Target: CRISPR type III-B/RAMP module-associated protein Cmr5, from Thermoproteaceae, MKEVATAIECTKAIEELIDNPDIRKKYAQRARSLHTHIFSLGAAHVVSITAARSSRNAVETGLQLDDCRQVVERIKATSLGPEEKSYALYGAVLLYALRKLGYLQSTTLADALLELIGAASDTMAYRQADWLKRLAEAYFK
Starting binder, the first template: SLTYDDLEPLGDEAARELDDLRRKGLVKDERLYQTAVALVERYRSKVKQFKKENGGKISDEDRELFAAIIEFIFSLIEELKQ

Backbone model:
């Protein structure tokens, strides 16, 4: 229940705030591709990849804000290019959802990455990422 | 381009740099250090696993993913040195 509601909150925020259809399509590509890598690489490494391909500060906003609309607004306001924004949105939205659901307690990226190490964290991240993927496919395709 | 034979030594180097910081008493941010160690350990394990599963061959996608991961790890190590 809460997993789906959180994923809807964030997907609607992207739809409403990200006017650029290229960014929305790229976000859907991230949601499809990186979802499969959570089991193969682990959630911590997937989040690390999103930070490396965007910025640590942008991804970290997912841990620091109280609603997903604010997360999306913050990333929209950055000077990142469209591909970078798609990675930042995915990483930040995944972290936001996991924290809102109580699976992460940290407000910094470094601490959250440490919390994400382990099979139980990978399972929770995979479940949440599956909802993000399904909603991205429904909304942006 | 990087291969698994290039990626493995990078993880070993990251581990050595972290061990060196600890041994010299230069770790000032314990939480950041523990994060970097955990990520290095997982990176090394995953590179070995992927190499075994793929017969030593690396796809373009896997190469780019591992490059992003190790680049991020070294950025944490550089932060620890400051």
């Amino acid at each position: 229940m809460k997993e789906v509601a959180t994923a809807i909150e964030c997907t609607k925020a992207i739809e409403e705030l990200i006017d650029n259809p290229d960014i929305r399509k790229k976000y859907a590509q991230r949601a499809r591709s990186l979802h499969t890598h959570i089991f193969s690489l682990g959630a911590a490494h997937v989040v690390s990849i999103t930070a490396a391909r965007s910025s640590r500060n942008a991804v970290e906003t997912g841990l620091q804000l109280d609603d997903c609309r604010q997360v999306v607004e913050r990333i929209k306001a950055t000077s990142l290019g469209p591909e970078e924004k798609s990675y930042a949105l995915y990483g930040a939205v995944l972290l936001y959802a996991l924290r809102k659901l109580g699976y992460l307690q940290s407000t910094t990226l470094a601490d959250a990455l440490l919390e994400l190490i382990g099979a139980a964290s990978d399972t929770m991240a995979y479940r949440q990422a599956d909802w993000l993927k399904r909603l991205a496919e429904a909304y942006f395709k | 381009s990087l291969t698994y034979d290039d990626l493995e030594p990078l993880g070993d180097e990251a581990a050595r740099e972290l061990d060196d910081l600890r041994r010299k008493g230069l770790v000032k941010d314990e939480r950041l250090y523990q994060t970097a160690v955990a990520l290095v350990e997982r990176y090394r394990s995953k590179v070995k696993q992927f190499k075994k599963e793929n017969g030593g061959k690396i796809s373009d996608e896997d190469r780019e993913l591992f490059a992003a991961i190790i680049e991020f790890i070294f950025s944490l190590i550089e932060e620890l040195k400051q």

Every structure described here, and every gain, loss or absence of change in binding, is a computational estimate and not a laboratory measurement.

Mutant 1: I69Y

I69Y was predicted to weaken binding severely, so the template stayed as it was. Ile69 sat on the binder's third helix, where its side chain packed against His45 and Ile49 of the target. Tyr69 still packed on His45, but its other partner became Ser48, and the contact with Ile49 disappeared. The surroundings shifted too. Binder residues Leu39 and Arg42 no longer packed on His45, and the hydrogen bond from the backbone of Tyr43 to His45 was lost. There were compensations: the Arg42 side chain bonded to the backbone of target Leu41, Glu61 packed on His37, and Phe66 packed on His45. A likely reason for the loss is size: tyrosine is much bulkier than isoleucine, and the space beside His45 and Ile49 may not have accommodated it without disturbing its neighbors.

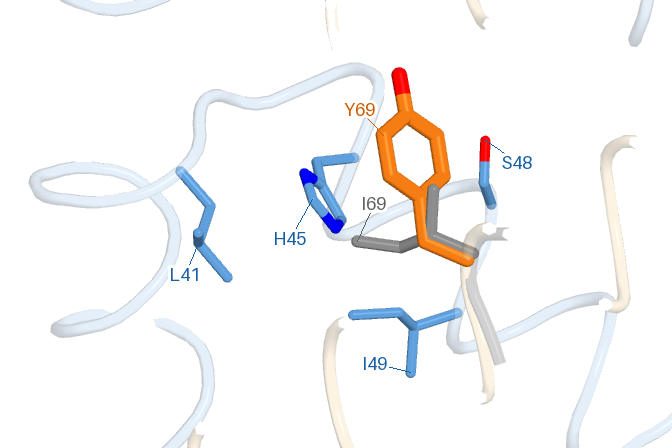
I69Y on the binder, with the old side chain in gray, the new one in orange and target residues Leu41, His45, Ser48 and Ile49 in blue. Dashes in these pictures mark polar contacts in a single prediction; only those that persist from model to model count as bonds in the text.

Mutant 2: Y43F and S75F

The pair Y43F and S75F was predicted to leave binding about where it was, and the template was kept. Residue 43 lay on the second helix, and its listed contact was a hydrogen bond from its own backbone to target His45. Phe43 kept that bond. The mutation removed only the hydroxyl of the tyrosine ring, which had made no listed contact, so the neutral result is unsurprising. Ser75, on the third helix, was at the fringe of the interface, just within reach of target Arg56, and Phe75 came no closer. A larger aromatic side chain therefore brought no new listed contact there.

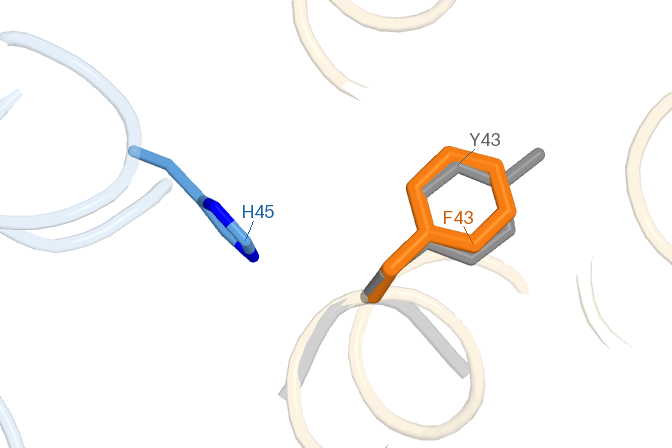
Y43F on the binder, shown with target residue His45.

Mutant 3: L39T

L39T was disfavored by the calculation, by a plain margin, and the template did not change. Leu39, on the second helix, had packed against target His45. Thr39 made only slight contact with His45 and with Ile117, another target residue. One helix turn earlier, binder Thr35 gained packing on target Leu113, but this did not rescue the prediction. Threonine is smaller and more polar than leucine, so it probably gave up some of the hydrophobic contact that this position had supplied.

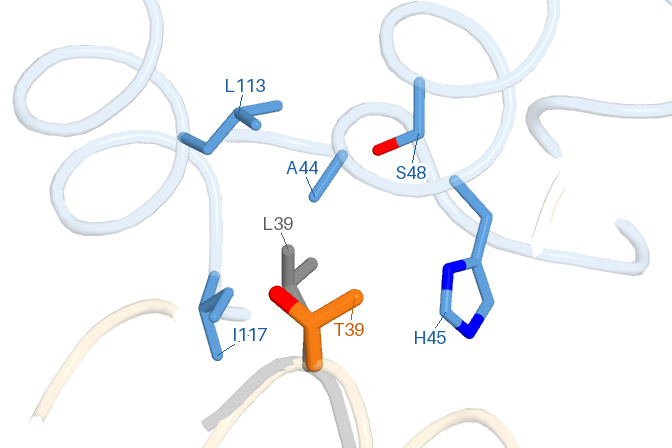
L39T on the binder, shown with target residues Ala44, His45, Ser48, Leu113 and Ile117.

Mutant 4: Q34E

Q34E was predicted to have essentially no effect on binding, and the template stood. Gln34 was on the second helix, at the edge of the interface, where it made a glancing contact with target Leu114. Glu34 did the same. The mutation introduced a negative charge, but Leu114 has an uncharged, hydrophobic side chain, so there was little for that charge to gain or lose in the listed contact.

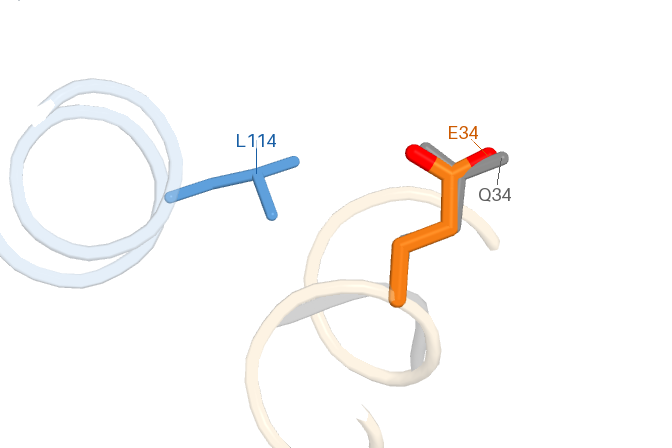
Q34E on the binder, shown with target residue Leu114.

Mutant 5: K46Q and A68R

Together, K46Q and A68R were predicted to weaken binding plainly, and neither was carried forward. Lys46, on the second helix, had packed on target Leu41 while its side chain hydrogen-bonded to the backbone of Ser40. Gln46 kept the packing but moved its hydrogen bond to the backbone of Leu41. On the third helix, Ala68 had packed on target Ile49. Arg68 still touched Ile49 and spread onto Ala52 and Arg53, while binder Glu61 gained packing on His37. One plausible cost is electrostatic, since Arg68 placed a positive charge beside the positively charged Arg53 of the target. The two mutations were tested only as a pair, however, so the loss cannot be assigned to either.

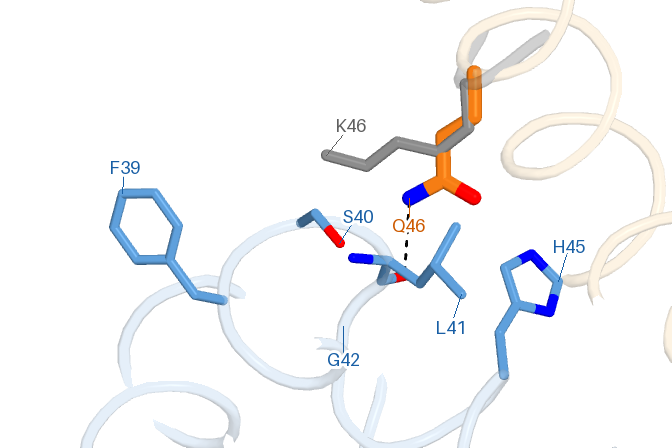
K46Q on the binder, shown with target residues Phe39, Ser40, Leu41, Gly42 and His45.

Mutant 6: P9A and Y43F

P9A with Y43F was predicted to strengthen binding by a plain margin, and both mutations entered the template. Residue 9 was on the first helix and had no steady contact with the target, either as proline or as alanine. At position 43, the phenylalanine kept the backbone hydrogen bond to target His45, just as it had alongside S75F. The one listed gain was elsewhere: binder Leu39 now also packed on target Ile117. That extra hydrophobic contact may have contributed, but the contacts do not show how either mutation produced it. Y43F had brought no gain in its earlier pairing, which makes P9A interesting, yet P9A was never tested alone and the credit stays shared.

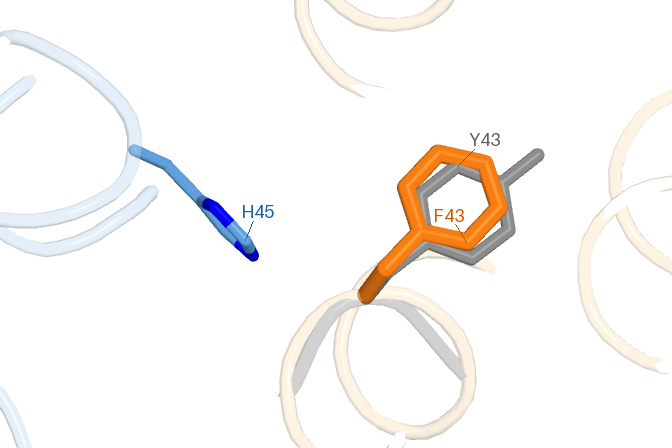
Y43F on the binder, shown with target residue His45.

Mutant 7: K46N

K46N was favored by the calculation, again plainly, and Asn46 joined P9A and Y43F in the template. The lysine side chain had bonded to the backbone of target Ser40 and packed on Leu41. Asn46 still packed on Leu41, but its side chain now bonded to the backbone of Leu41 and also to His45. The neighbors rearranged. The backbone bond to His45 passed from Phe43 to Leu39, whose side chain lost its packing on His45 and Ile117, and the Arg42 side chain gained a bond to the backbone of Phe39 on the target. Asparagine is short, polar and uncharged, and the likeliest benefit is the added hydrogen bond to His45, which neither Lys46 nor Gln46 had made.

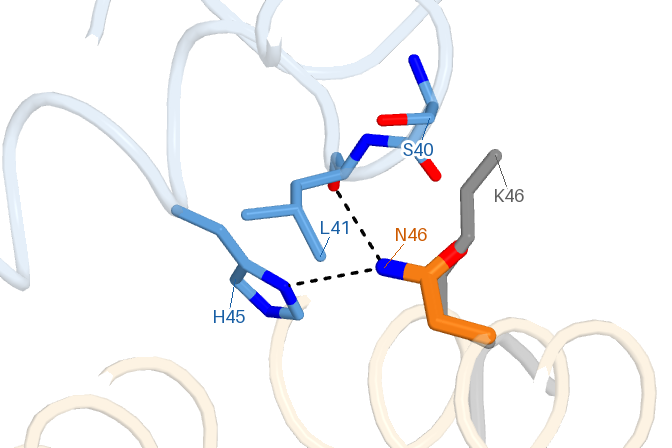
K46N on the binder, shown with target residues Ser40, Leu41 and His45.

Mutant 8: Q34E

Q34E, now tried in the updated template, was once more predicted to make no real difference, and Gln34 was retained. This time the glutamate packed on target Leu114 more firmly than the glutamine had. Even so, the prediction did not move. A charged side chain lying against a hydrophobic one is not an obviously favorable pairing, which may be why the closer contact earned nothing.

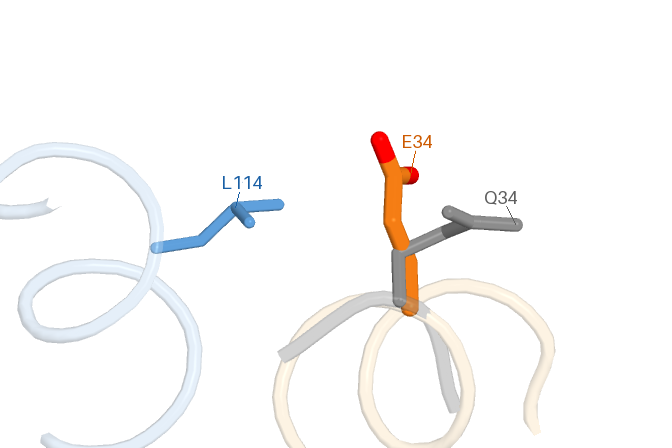
Q34E on the binder in the updated template, shown with target residue Leu114.

Mutant 9: E13R

E13R was predicted to strengthen binding plainly, and Arg13 was added to the template. Residue 13 was on the first helix, which made no steady contact with the target at this position before or after the mutation. No other listed contact changed. The mutation exchanged a negative charge for a positive one, but the contacts do not explain why that helped. It is best recorded as a favorable prediction without a visible cause.

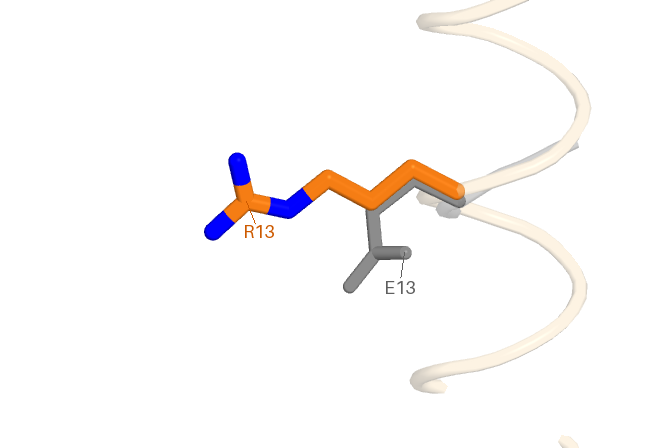
E13R on the binder, at a position with no target residue close enough to be drawn.

Mutant 10: L39W and S75D

L39W combined with S75D was strongly disfavored by the calculation, and the template was left alone. In the template, the backbone of Leu39 bonded to target His45, and Ser75 lay at the margin near Arg56. With both mutations in place, the model could not settle on a dependable placement of the binder, so there are no new contacts worth interpreting. Tryptophan is far larger than leucine, and crowding at position 39 is a reasonable suspicion. S75D changed at the same time, though, and its share of the loss is unknown.

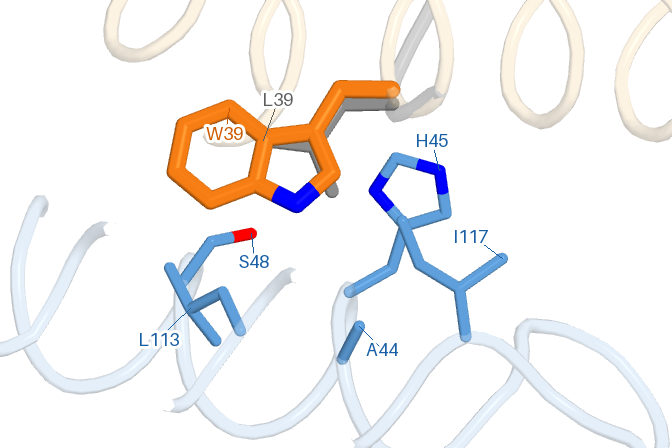
L39W on the binder, shown with target residues Ala44, His45, Ser48, Leu113 and Ile117.

Mutant 11: L39F and L65I

L39F and L65I together were predicted to weaken binding severely, and both were dropped. Phe39 kept the backbone bond to target His45 and packed widely, on Ala44, His45, Ser48, Leu113 and Ile117. On the third helix, Leu65 had packed on His37, Leu41 and Ile49, and Ile65 lost the last of these. Binder Thr35 also stopped packing on Ala110, and Asn46 lost its bond to His45. This is an instructive case, because a side chain with more contacts accompanied a much poorer prediction. The bulk of phenylalanine may have displaced its neighbors, but the pair does not separate that effect from L65I.

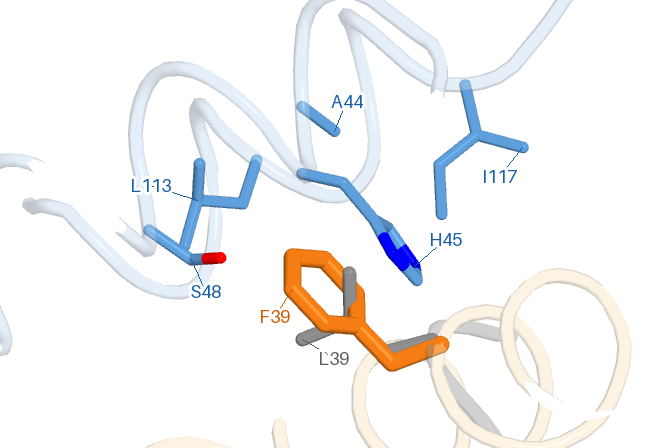
L39F on the binder, shown with target residues Ala44, His45, Ser48, Leu113 and Ile117.

Mutant 12: A67Y

A67Y was predicted to be neutral, and Ala67 remained in the template. Although this residue was on the third helix, which supplied much of the interface, it had no steady contact with the target. Tyr67 had none either. A large aromatic side chain can add to an interface only if it reaches the partner, and here it apparently did not.

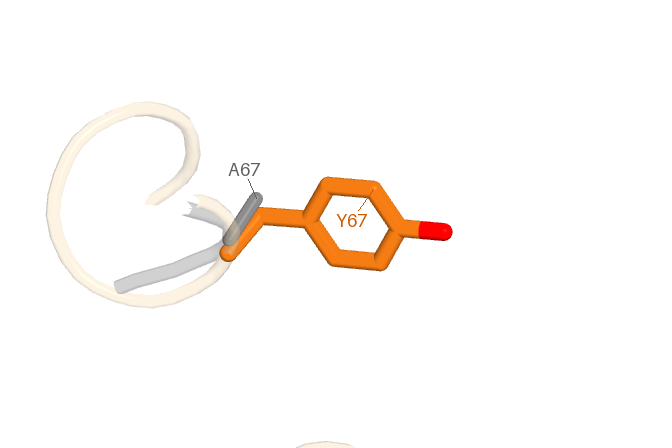
A67Y on the binder, at a position with no target residue close enough to be drawn.

Mutant 13: L39M and E71P

L39M with E71P was predicted to bind about as well as the template, which was kept. Met39 preserved the backbone bond to target His45 and packed on Ala44, His45 and Leu113. On the third helix, Glu71 had formed a salt bridge with target Arg53, and Pro71 could not, having no charge. Other contacts were traded: binder Ile73 gained packing on His45, while Asn46 lost its bond to His45 and Ile69 its packing on Leu41. Methionine is unbranched, flexible and hydrophobic like leucine, so it may be an acceptable substitute. The paired test cannot exclude a gain at one position hiding a loss at the other.

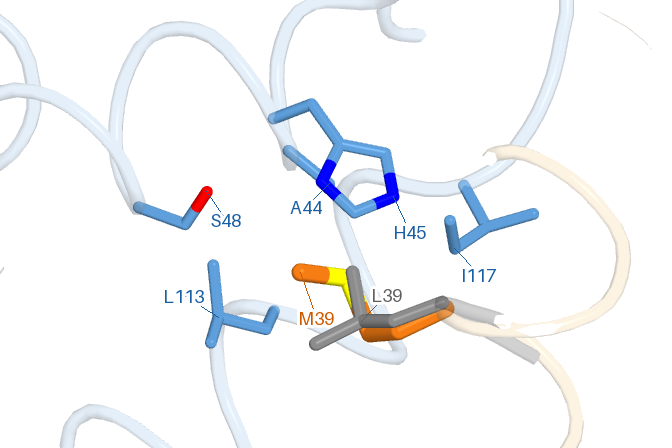
L39M on the binder, shown with target residues Ala44, His45, Ser48, Leu113 and Ile117.

Mutant 14: Q34K

With Q34K, the calculation found no meaningful change, and the template still carried Gln34. Lys34 made the same marginal contact with target Leu114 as glutamine. A positive charge thus mattered as little as the negative charge of Glu34 had, which fits a peripheral position facing an uncharged residue.

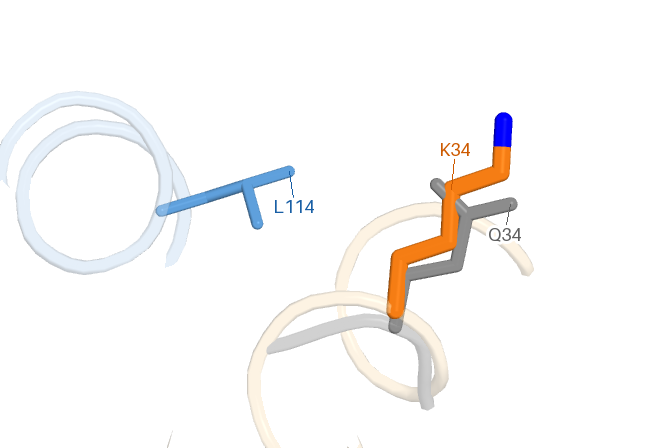
Q34K on the binder, shown with target residue Leu114.

Mutant 15: L7F

L7F was predicted to leave binding unchanged, and it was not adopted. Leu7 was on the first helix, without steady contact with the target, and Phe7 also made none. Exchanging one hydrophobic side chain for a larger one had no listed consequence at the interface, consistent with the flat prediction.

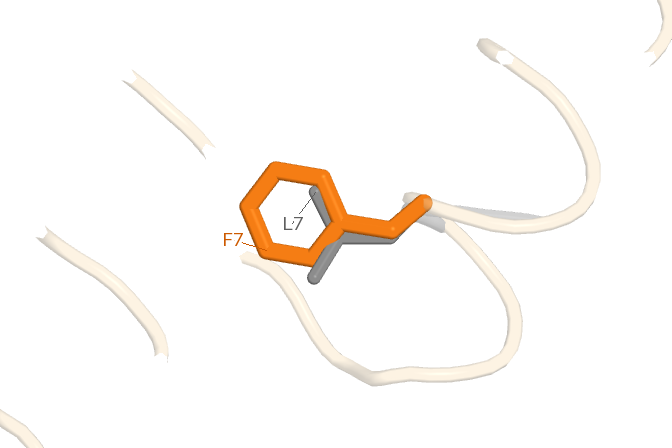
L7F on the binder, at a position with no target residue close enough to be drawn.

Mutant 16: E64Y and L76D

E64Y and L76D, taken together, were predicted to be neutral, so the template did not change. Both lay on the third helix. Glu64 had bonded to target Arg53 through its backbone. Tyr64 kept that bond, packed on Arg53, and added hydrogen bonds to Arg53 and Tyr87. Leu76 had been only marginally in contact with target Arg56, whereas Asp76 formed a salt bridge with it. At the same time, binder Glu79 lost its own salt bridge to Arg56. Thr35 gained packing on Leu113. The exchange of one acidic partner for another at Arg56 may explain part of the flat result, but the contacts do not show why the additions by Tyr64 brought no predicted benefit.

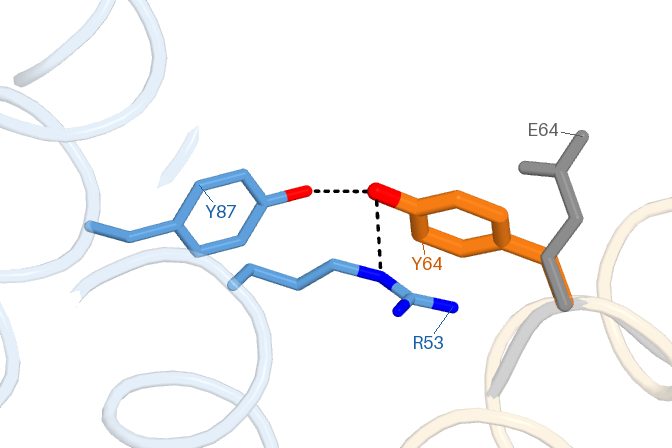
E64Y on the binder, shown with target residues Arg53 and Tyr87.

Mutant 17: E64L

E64L was likewise judged neutral by the calculation, and Glu64 stayed. Leu64 retained the hydrogen bond from its backbone to target Arg53, the only contact listed for this position in the template. Since the backbone made that contact, replacing a charged side chain with a hydrophobic one probably cost little.

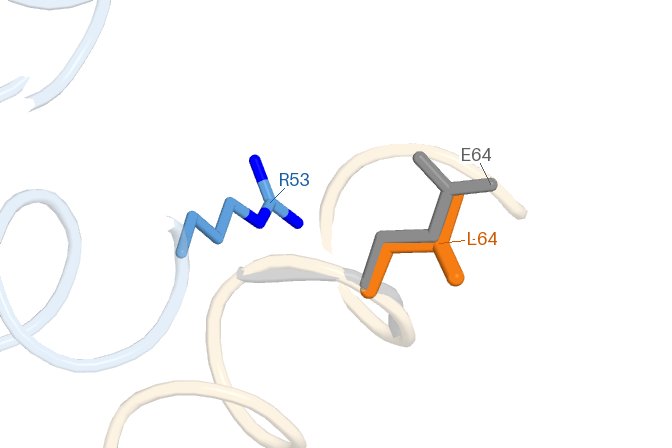
E64L on the binder, shown with target residue Arg53.

Mutant 18: L65A

L65A was predicted to have no appreciable effect, and the template kept Leu65. The leucine had packed on target His37, Leu41 and Ile49. Ala65 lost the contact with His37 and made only light contact with Leu41, Ile49 and Arg53. Alanine is much smaller, so thinner packing was expected, but the contacts do not explain why this came without a predicted penalty. Neighboring residues may have been enough to hold this part of the interface.

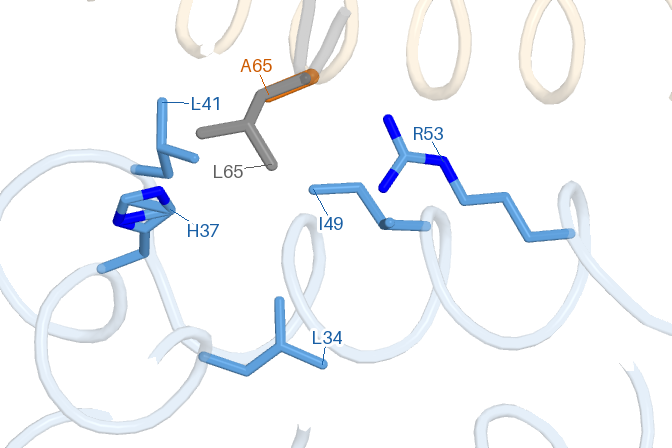
L65A on the binder, shown with target residues Leu34, His37, Leu41, Ile49 and Arg53.

Mutant 19: L39R

L39R was predicted to weaken binding drastically, and it was rejected. In the template, Leu39 bonded to target His45 through its backbone. With arginine there, the model gave no trustworthy placement of the binder, so its contacts cannot be read. Here the mutation stood alone, and the loss belongs to it. A long, positively charged side chain was probably a poor fit near hydrophobic target residues such as Leu113 and Ile117.

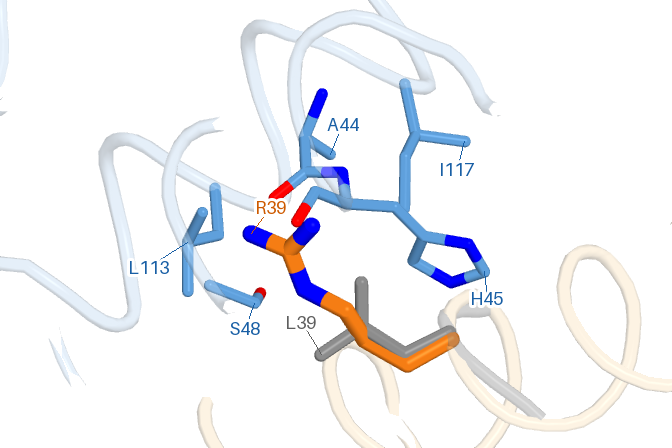
L39R laid onto the pose of the earlier design, shown with target residues Ala44, His45, Ser48, Leu113 and Ile117.

The best design overall

The best design was the template that came out of E13R. It carried P9A, E13R, Y43F and K46N, and was predicted to bind far more strongly than the starting binder.

Final binder: SLTYDDLEALGDRAARELDDLRRKGLVKDERLYQTAVALVERFRSNVKQFKKENGGKISDEDRELFAAIIEFIFSLIEELKQ

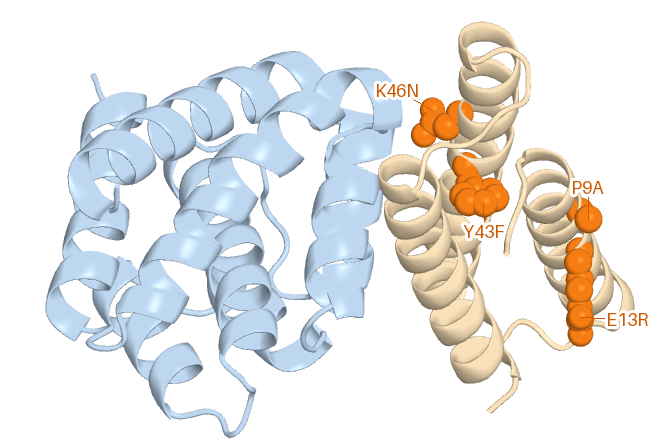
The whole final complex, with the target in pale blue, the binder in pale orange, and the side chains that differ from the start as orange spheres.

What this target wants from a binder

The predictions favor a binder whose second and third helices enclose target His45 and the hydrophobic residues around it. Position 39 was the most sensitive one tested. Leucine was the best supported choice, and methionine was tolerated alongside E71P. Threonine was worse and arginine far worse, each on its own. Tryptophan and phenylalanine appeared only in pairs that fared very badly, so large aromatics there are a risk, not a proven fault.

At position 46, the predictions favor a short, polar, uncharged side chain: asparagine bonded to both the Leu41 backbone and His45, and improved on lysine. Glutamine remains unresolved because it was tested with A68R. At position 69, isoleucine suited the space beside His45 and Ile49, and tyrosine did not. A small residue at 68 is the cautious choice, since arginine there was part of a losing pair.

Other positions were more forgiving. Residue 64 kept its backbone bond to Arg53 as glutamate, leucine or tyrosine, and residue 65 tolerated alanine. Residue 34 accepted either charge, with no benefit from either. At position 43, phenylalanine preserved the backbone contact and is a reasonable choice, although its own contribution was never isolated.

The final model also had charged contacts at the rim: binder Arg31 with Asp111, Arg42 with Asp122, Glu71 with Arg53 and Glu79 with Arg56. Binder Phe72 packed among Ser48, Ala51, Arg56, Leu109 and Leu113. Arg31, Arg42, Phe72 and Glu79 were never mutated, so keeping them is prudent but their importance is untested. Glu71 was lost without a net penalty, though only together with L39M.

Two cautions remain. More contact did not guarantee a better prediction, as the phenylalanine at position 39 showed. Nor did a useful mutation have to touch the target: E13R helped from outside the interface, for reasons the contacts do not reveal.